# An antibody meets a WD-repeat protein, one side chain at a time

Let's begin with a methionine. It sits in a loop of our target, a WD domain, G-beta repeat protein from Strongyloidea, and both chains of our antibody Fv reach it. Every structure and outcome here is computed, with no binding measurement behind it.

Here is the target: MSQMFSDVFGEVLCAKASPFESSIILVGFSSGCLALYRLGQLNPATVLTPPSSSRKPVSSVEWSPISQSIMYSLHGYSRLLVWDLSMGRTPLAVNDLSQQIPARVVNTCIWLQKSENPSRSGIAYLALGLSSGKVEVHALETARAKKEGNLLSTLKALDE

And here is the starting design: VH: EVQLVESGGGLVQPGGSLRLSCAASGFTKPIKGMHWVRQAPGKGLEWVASINAKLGTAYYADSVKGRFTISADTSKNTAYLQMNSLRAEDTAVYYCARLRQSRTLPPVFAYWGQGTLVTVSS VL: DIQMTQSPSSLSASVGDRVTITCRASQSLADDLAWYQQKPGKAPKLLIYSADNLESGVPSRFSGSRSGTDFTLTISSLQPEDFATYYCQQFLILFRTFGEGTKVEIK

Predicted complex (target, then binder):
Amino acid sequence: MSQMFSDVFGEVLCAKASPFESSIILVGFSSGCLALYRLGQLNPATVLTPPSSSRKPVSSVEWSPISQSIMYSLHGYSRLLVWDLSMGRTPLAVNDLSQQIPARVVNTCIWLQKSENPSRSGIAYLALGLSSGKVEVHALETARAKKEGNLLSTLKALDE
Amino acid sequence: EVQLVESGGGLVQPGGSLRLSCAASGFTKPIKGMHWVRQAPGKGLEWVASINAKLGTAYYADSVKGRFTISADTSKNTAYLQMNSLRAEDTAVYYCARLRQSRTLPPVFAYWGQGTLVTVSS
Amino acid sequence: DIQMTQSPSSLSASVGDRVTITCRASQSLADDLAWYQQKPGKAPKLLIYSADNLESGVPSRFSGSRSGTDFTLTISSLQPEDFATYYCQQFLILFRTFGEGTKVEIK
């Protein structure tokens, strides 16, 4: 099966399916836009336009491994945006990594390190691959995960 | 006519609790997002909390996190701010506010109530 | 956190004067800044959104501009009803922050 994405936003640079709802794909474009597609649908379910200061190619996207409405996008190899779809299309954060990291961030990896104690939530990590050849690993704040109903209902609420 | 009306302010001792209400009327749709902004006497404005009433998702300023809880009752078109463990620095006029209801306009506070005074004093 | 530094903290001017208020952001906001007017004992009122767009019903003597991280509110000809405190506010991110305010006094 192949999935077509709209070319109105520029080139597709990255895409990742939600770990919570595998029919939902987050796509990053060369224009700096993000789109959420439902597998098999031509038109996106929603489009996220970054602030104009972050309208640069989206080289990487990540889903939070613990909060189904939270996503990360890397713009222009230096700006990391954090989104919460349950609060609208305004980012939670715009992090200019060039202030702390003297290299371009060329890719990312996110994962959940589960606790050996099953009564404790794990720690989410974000690895940043740098143009210098180094990797920086950052622990993300573990928001106490609320089990949202599902991502589809969140997307529907966003459009209302 | 669009209106936001706060109530529930008053005098309370440090460590005490109060519950503020913000009733919305005149809007064409039930409340979805509601926000609290406060202003200490003679000081500037400080955002306090925001809620998506449909999903129950809420965010708080660090200064009140863990002590305040924002909630909403969509059937009454009303948002609430439960304030616990109150401190003298929580003394302020508390405003409720809403963003403009438009997909094409930016998310700015276009609607404000007149505020309710909370005084935390021994 | 995004800090908003507003200046001056207060000013006095005569009716008819041109008044300029400045707000500096601690990081780039692009155009994601709003201006509010607050009269004594009243709630804030939105004046300008997206740095330079006037809210409906706001007199044309008000204008906004941006240069980098510096934002300016200008009142081209101050009127008696413009006595108020003015606040800038960033809306780049969900965690909104306001400037400290500028009190405008009319002589």

HC and LC mark the antibody's heavy and light chains, and numbering runs sequentially along each chain. Our methionine is target Met87. HC CDR2 meets it, along with target Asp84 and Ser86, while LC CDR3 lies along target Pro91 to Val94. LC CDR1 faces target Ser52 and Ser53, and basic HC residues reach target Asp159 and Glu160. We build each variant on the current lead and judge it against that lead.

## The Pro51 and Ser86 loops of the target

First, LC L92I on the binder: predicted binding goes down. The original leucine in CDR3 rests against target Pro51 and Val94, whereas isoleucine keeps only Pro51. Moving the branch closer to the backbone may cost it some reach in this setting. We keep the starting design.

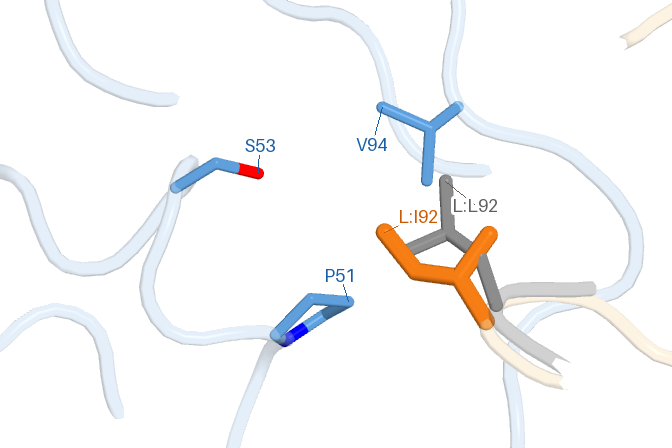
LC L92I, with the old side chain in gray, the new one in orange, and target Pro51, Ser53 and Val94 in blue. Here and below, any dashes link polar atoms that lie close in one sampled model; the text goes by what most predictions agree on, which may be fewer bonds.

Next we pair HC L55T with HC T104S, and this is predicted to be beneficial. HC Leu55 simply leans on target Ser86. Threonine keeps that contact and adds a hydrogen bond to the serine's backbone, while nearby HC Asn52 now touches target Met87 and bonds to its backbone. HC position 104, in CDR3, has no lasting contact before or after. That suggests a role for Thr55, though the mutations aren't separated. Both enter the current lead.

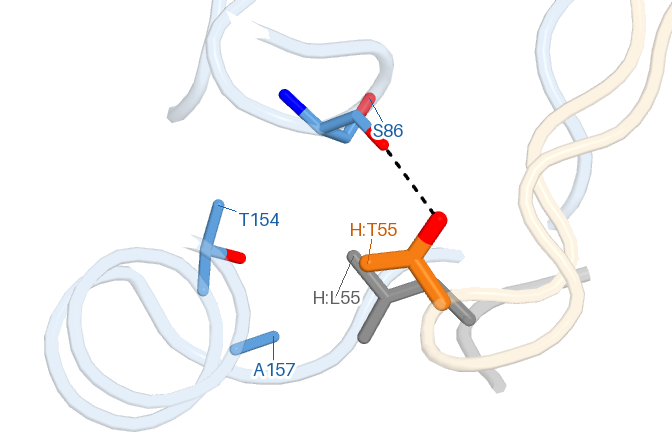
HC L55T beside target Ser86, Thr154 and Ala157.

With LC A30G and LC L92I together, modelled affinity rises. Glycine gives up most of the alanine's contact with target Ser52 and Ser53, but its neighbour LC Asp31 gains a backbone hydrogen bond to Ser52. This time LC Ile92 reaches both target Pro51 and Val94. Perhaps a more flexible CDR1 lets the loops settle differently, although the HC has also changed since we first tried isoleucine. We carry both mutations forward.

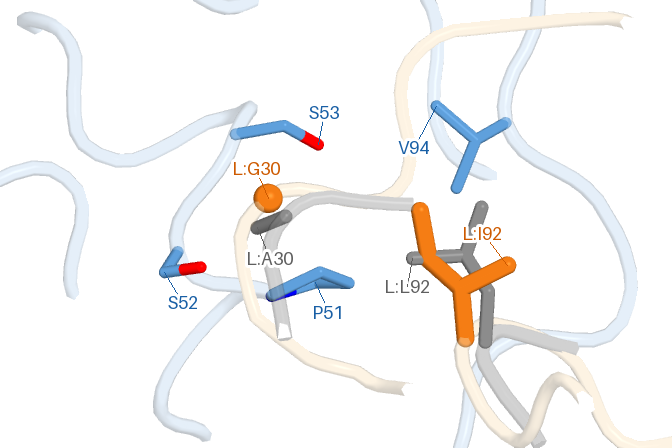
LC A30G and LC L92I with target Pro51, Ser52, Ser53 and Val94.

## HC CDR2 and LC CDR1

When you put in HC T57Q and LC G30S, predicted affinity falls sharply. In the current lead, HC Thr57 hydrogen-bonds to target Ser86 and nestles against Met87. A longer glutamine may not fit there, and serine may restrict the LC loop. But the variant can't be placed reliably on the target, so these remain guesses.

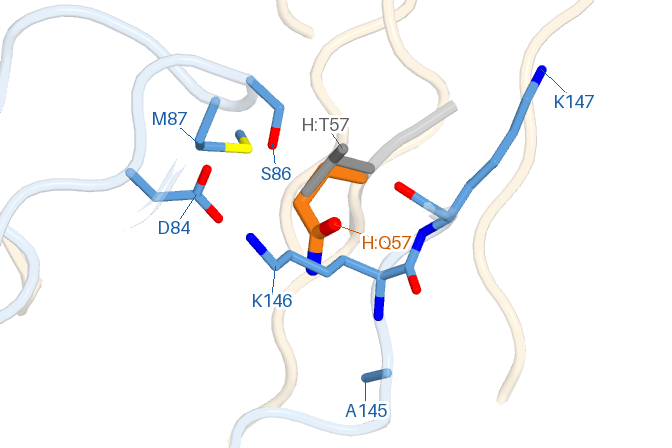
HC T57Q laid onto the earlier design's pose, near target Asp84, Ser86 and Met87.

Now HC T55E with HC Y59F: computed binding is far down. Phenylalanine lacks the hydroxyl that lets HC Tyr59 bond to target Asp84, and glutamate puts a long, charged side chain where threonine meets target Ser86. Either could hurt, and the modelled complex is too uncertain to tell us which.

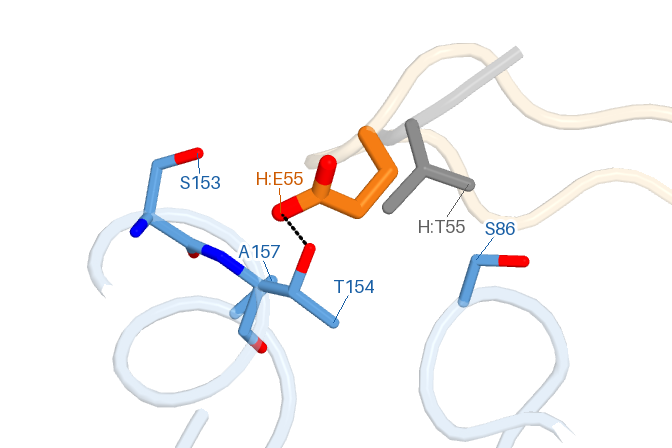
HC T55E near target Ser86, Ser153, Thr154 and Ala157.

Combining HC T55L with LC D31Y is predicted to harm binding. Leucine touches target Ser86 and Thr154 but gives up the hydrogen bond, and HC Asn52 lets go of target Met87, reversing the gains we saw with threonine. Meanwhile LC Tyr31 only grazes target Ser52, without the backbone bond, and LC Ile92 loses target Val94. With losses on both chains, we can't blame just one mutation.

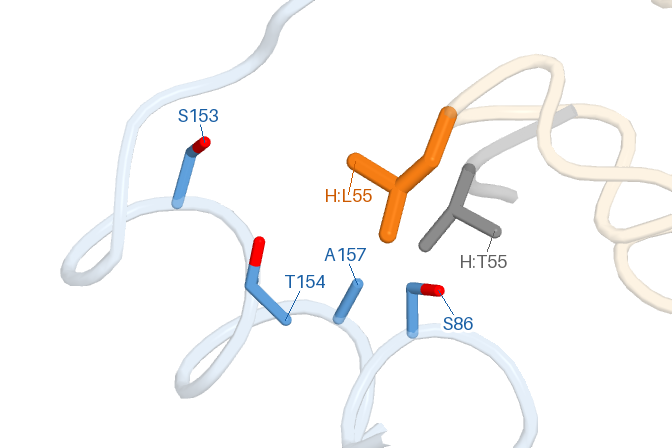
HC T55L with target Ser86, Ser153, Thr154 and Ala157.

## Around target Met87 and Leu92

With LC L94S alone, expected affinity drops steeply. The leucine lies against target Met87 and Leu92. Serine keeps the main-chain hydrogen bond with target Pro91 and even adds bonds to the backbone of Thr90 and Pro91, but it abandons both nonpolar contacts. Extra hydrogen bonds apparently can't pay for uncovering this hydrophobic patch.

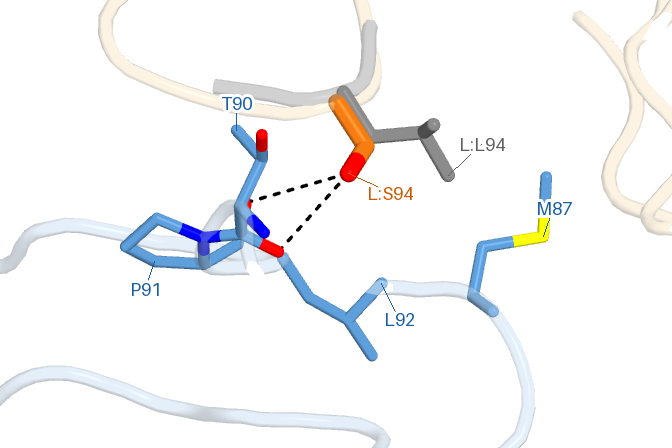
LC L94S among target Met87, Thr90, Pro91 and Leu92.

Put in HC T55L with LC L94P, and predicted affinity falls a long way. We get no trustworthy arrangement of the complex, so we reason from chemistry. Proline has no amide hydrogen and constrains the backbone, which could disturb the bond with target Pro91 as well as the contacts with Met87 and Leu92. HC position 55 also loses its hydroxyl again.

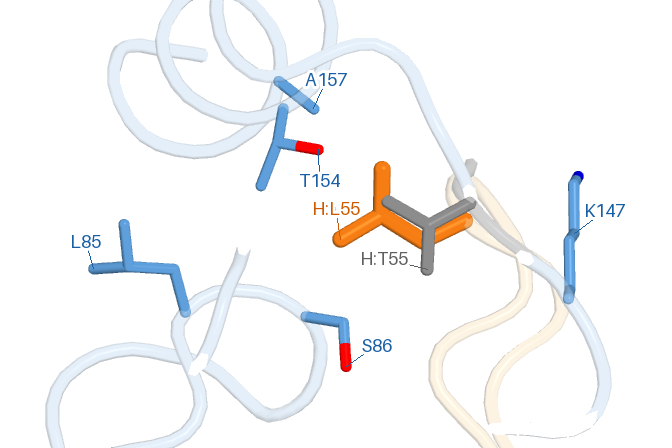
HC T55L near target Leu85, Ser86, Thr154 and Ala157.

HC I51Y plus HC N52L: modelled binding goes far down. HC Ile51 only brushes target Met87, and tyrosine finds no stable contact. HC Leu52 still touches Met87, but its side chain can't replace asparagine's bonds to the backbone of target Ser86 and Met87. HC Tyr59 also loses its bond to target Asp84, and HC Lys32 its bond to target Ala157, suggesting that the disturbance spreads.

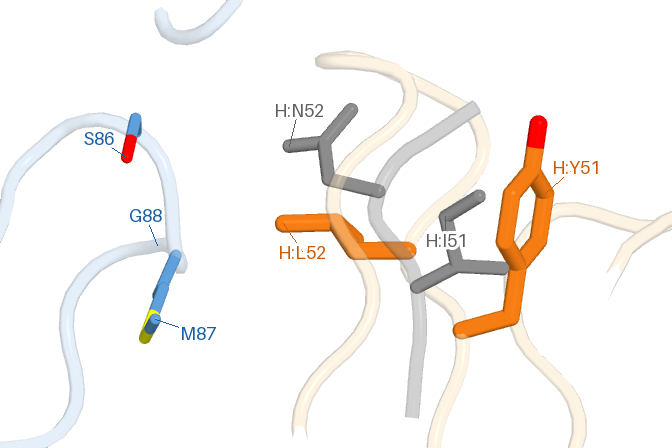
HC I51Y and HC N52L beside target Ser86, Met87 and Gly88.

For predicted binding, LC I92L with LC I93T is inconsequential. LC Leu92 still meets target Pro51 and Val94, and LC Thr93 covers target Leu92, Ala93 and Val94 as isoleucine does, plausibly because both are beta-branched. New contacts from LC Gln27 to the backbone of target Val94, and from LC Leu94 to target Thr90, bring no evident benefit. The current lead stays.

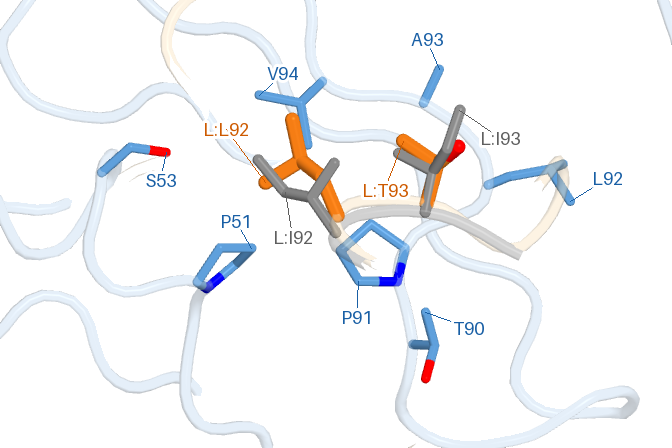
LC I92L and LC I93T with target Pro51, Leu92, Ala93 and Val94.

With HC Y59L, computed affinity falls sharply. Tyrosine spans target Asp84, Met87 and Leu92 and hydrogen-bonds to the aspartate, while leucine reaches only Leu92. HC Asn52 loses its hold on Met87 too, and the salt bridge to target Glu160 passes from HC Lys54 to HC Lys32. This spot seems to suit a broad ring with a polar tip.

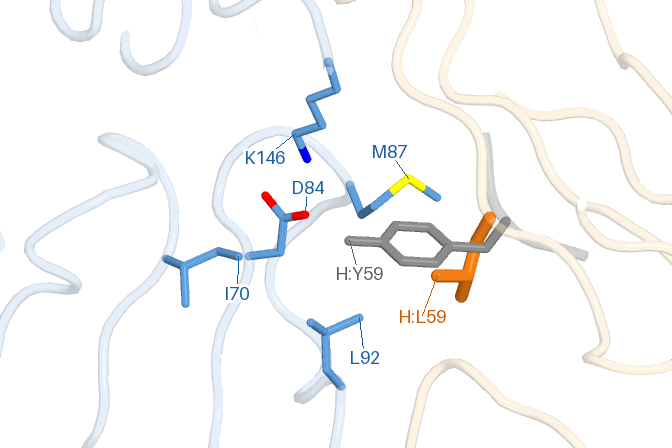
HC Y59L facing target Ile70, Asp84, Met87 and Leu92.

When you combine HC T55E and HC Y59V, predicted affinity is again much lower. Valine is probably too short to span target Asp84, Met87 and Leu92, and glutamate can't donate threonine's hydrogen bond to target Ser86. Without a dependable structure, we can't check either idea.

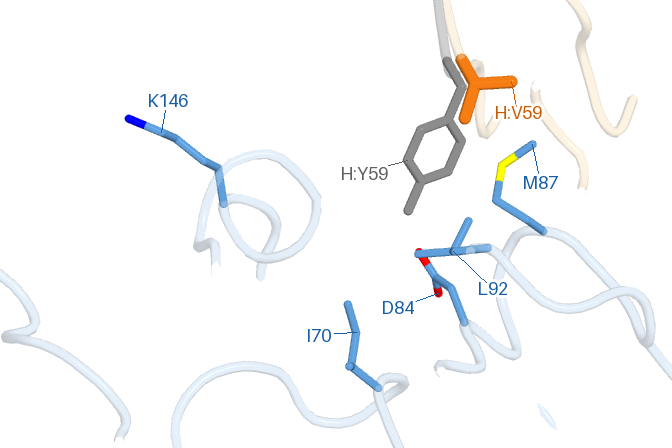
HC Y59V facing target Ile70, Asp84, Met87 and Leu92.

Now HC N52Y with LC S28K: expected binding is far down. LC position 28 just skims target Ser53 and Arg79 either way. HC Tyr52 touches target Ser86 and Met87 but no longer bonds to their backbone. It bonds instead to the backbone of target Ala157, which HC Lys32 releases. Losing asparagine's bonds is a plausible cause, though that mutation isn't tested alone.

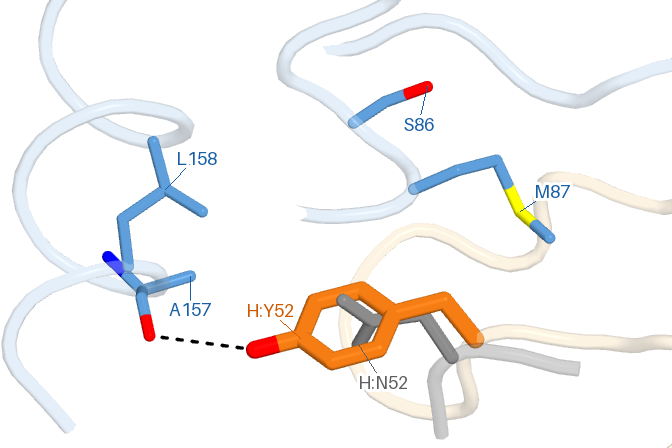
HC N52Y with target Ser86, Met87, Ala157 and Leu158.

HC S50V is predicted to benefit binding. This CDR2 serine hardly reaches target Met87, whereas valine presses against it, presumably giving the nonpolar methionine a better-matched neighbour. Elsewhere, LC Asp32 gains a bond to the backbone of target Ser52, and HC Lys54 loses its salt bridge with target Glu160. This becomes the current lead.

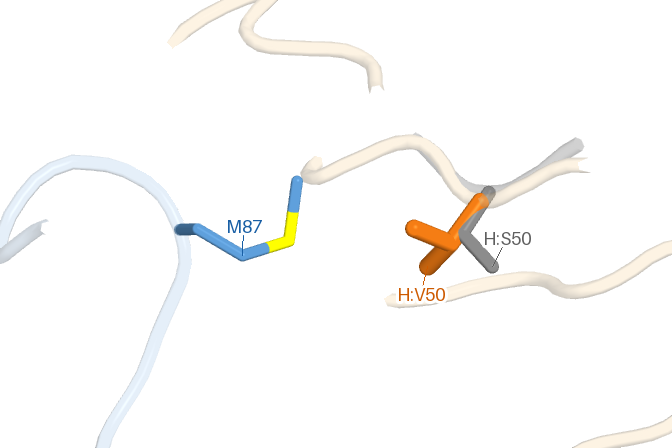
HC S50V next to target Met87.

## Between target Pro51 and Val94

With LC I92E, modelled affinity stays about where it is. Glutamate keeps isoleucine's contacts with target Pro51 and Val94, adding a hydrogen bond to Ser53 and a salt bridge with Arg79. LC CDR1 gains bonds to target Ser52, while HC Arg103 loses its bond to the backbone of target Asp159. The cost of stripping water from a charge may offset the gains. We keep isoleucine.

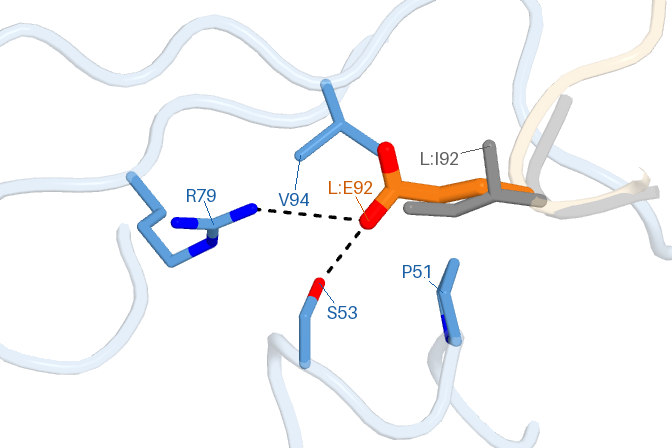
LC I92E among target Pro51, Ser53, Arg79 and Val94.

## The whole interface

Our best design carries HC S50V, L55T and T104S with LC A30G and L92I. Its interface is modelled with confidence, and it is predicted to bind far better than the start.

Here is its sequence: VH: EVQLVESGGGLVQPGGSLRLSCAASGFTKPIKGMHWVRQAPGKGLEWVAVINAKTGTAYYADSVKGRFTISADTSKNTAYLQMNSLRAEDTAVYYCARLRQSRSLPPVFAYWGQGTLVTVSS VL: DIQMTQSPSSLSASVGDRVTITCRASQSLGDDLAWYQQKPGKAPKLLIYSADNLESGVPSRFSGSRSGTDFTLTISSLQPEDFATYYCQQFIILFRTFGEGTKVEIK

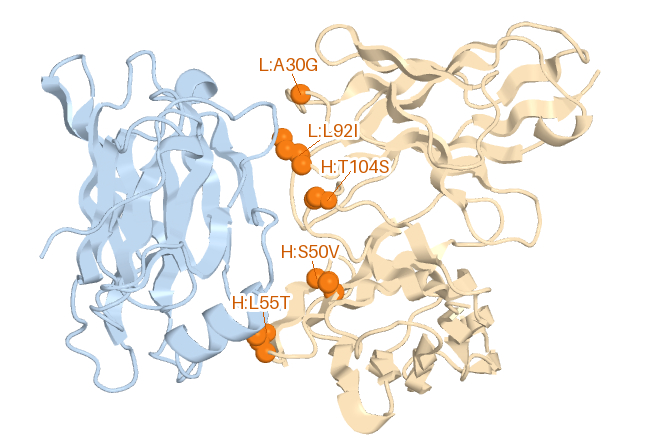
The final complex, with the target in pale blue, the binder in pale orange and the side chains that differ from the start as orange spheres.

So what does this target want? The predictions favor nonpolar cover around target Met87 and Leu92: valine at HC 50, leucine at LC 94, and tyrosine at HC 59, whose hydroxyl also reaches target Asp84. Along target Ser86 and Met87, they favor compact hydrogen-bonding residues, namely HC Asn52, Thr55 and Thr57, although that evidence comes from paired mutations. HC Lys32 and Arg103 hold the target's C-terminal end, but neither is varied.

LC 92 and 93 look more tolerant, provided contact with target Pro51 and Val94 survives, and glycine at LC 30 is favored in company with LC Ile92. The predictions argue against shrinking HC Tyr59, making LC Leu94 small and polar, or trading the short polar side chains of HC CDR2 for bulkier ones.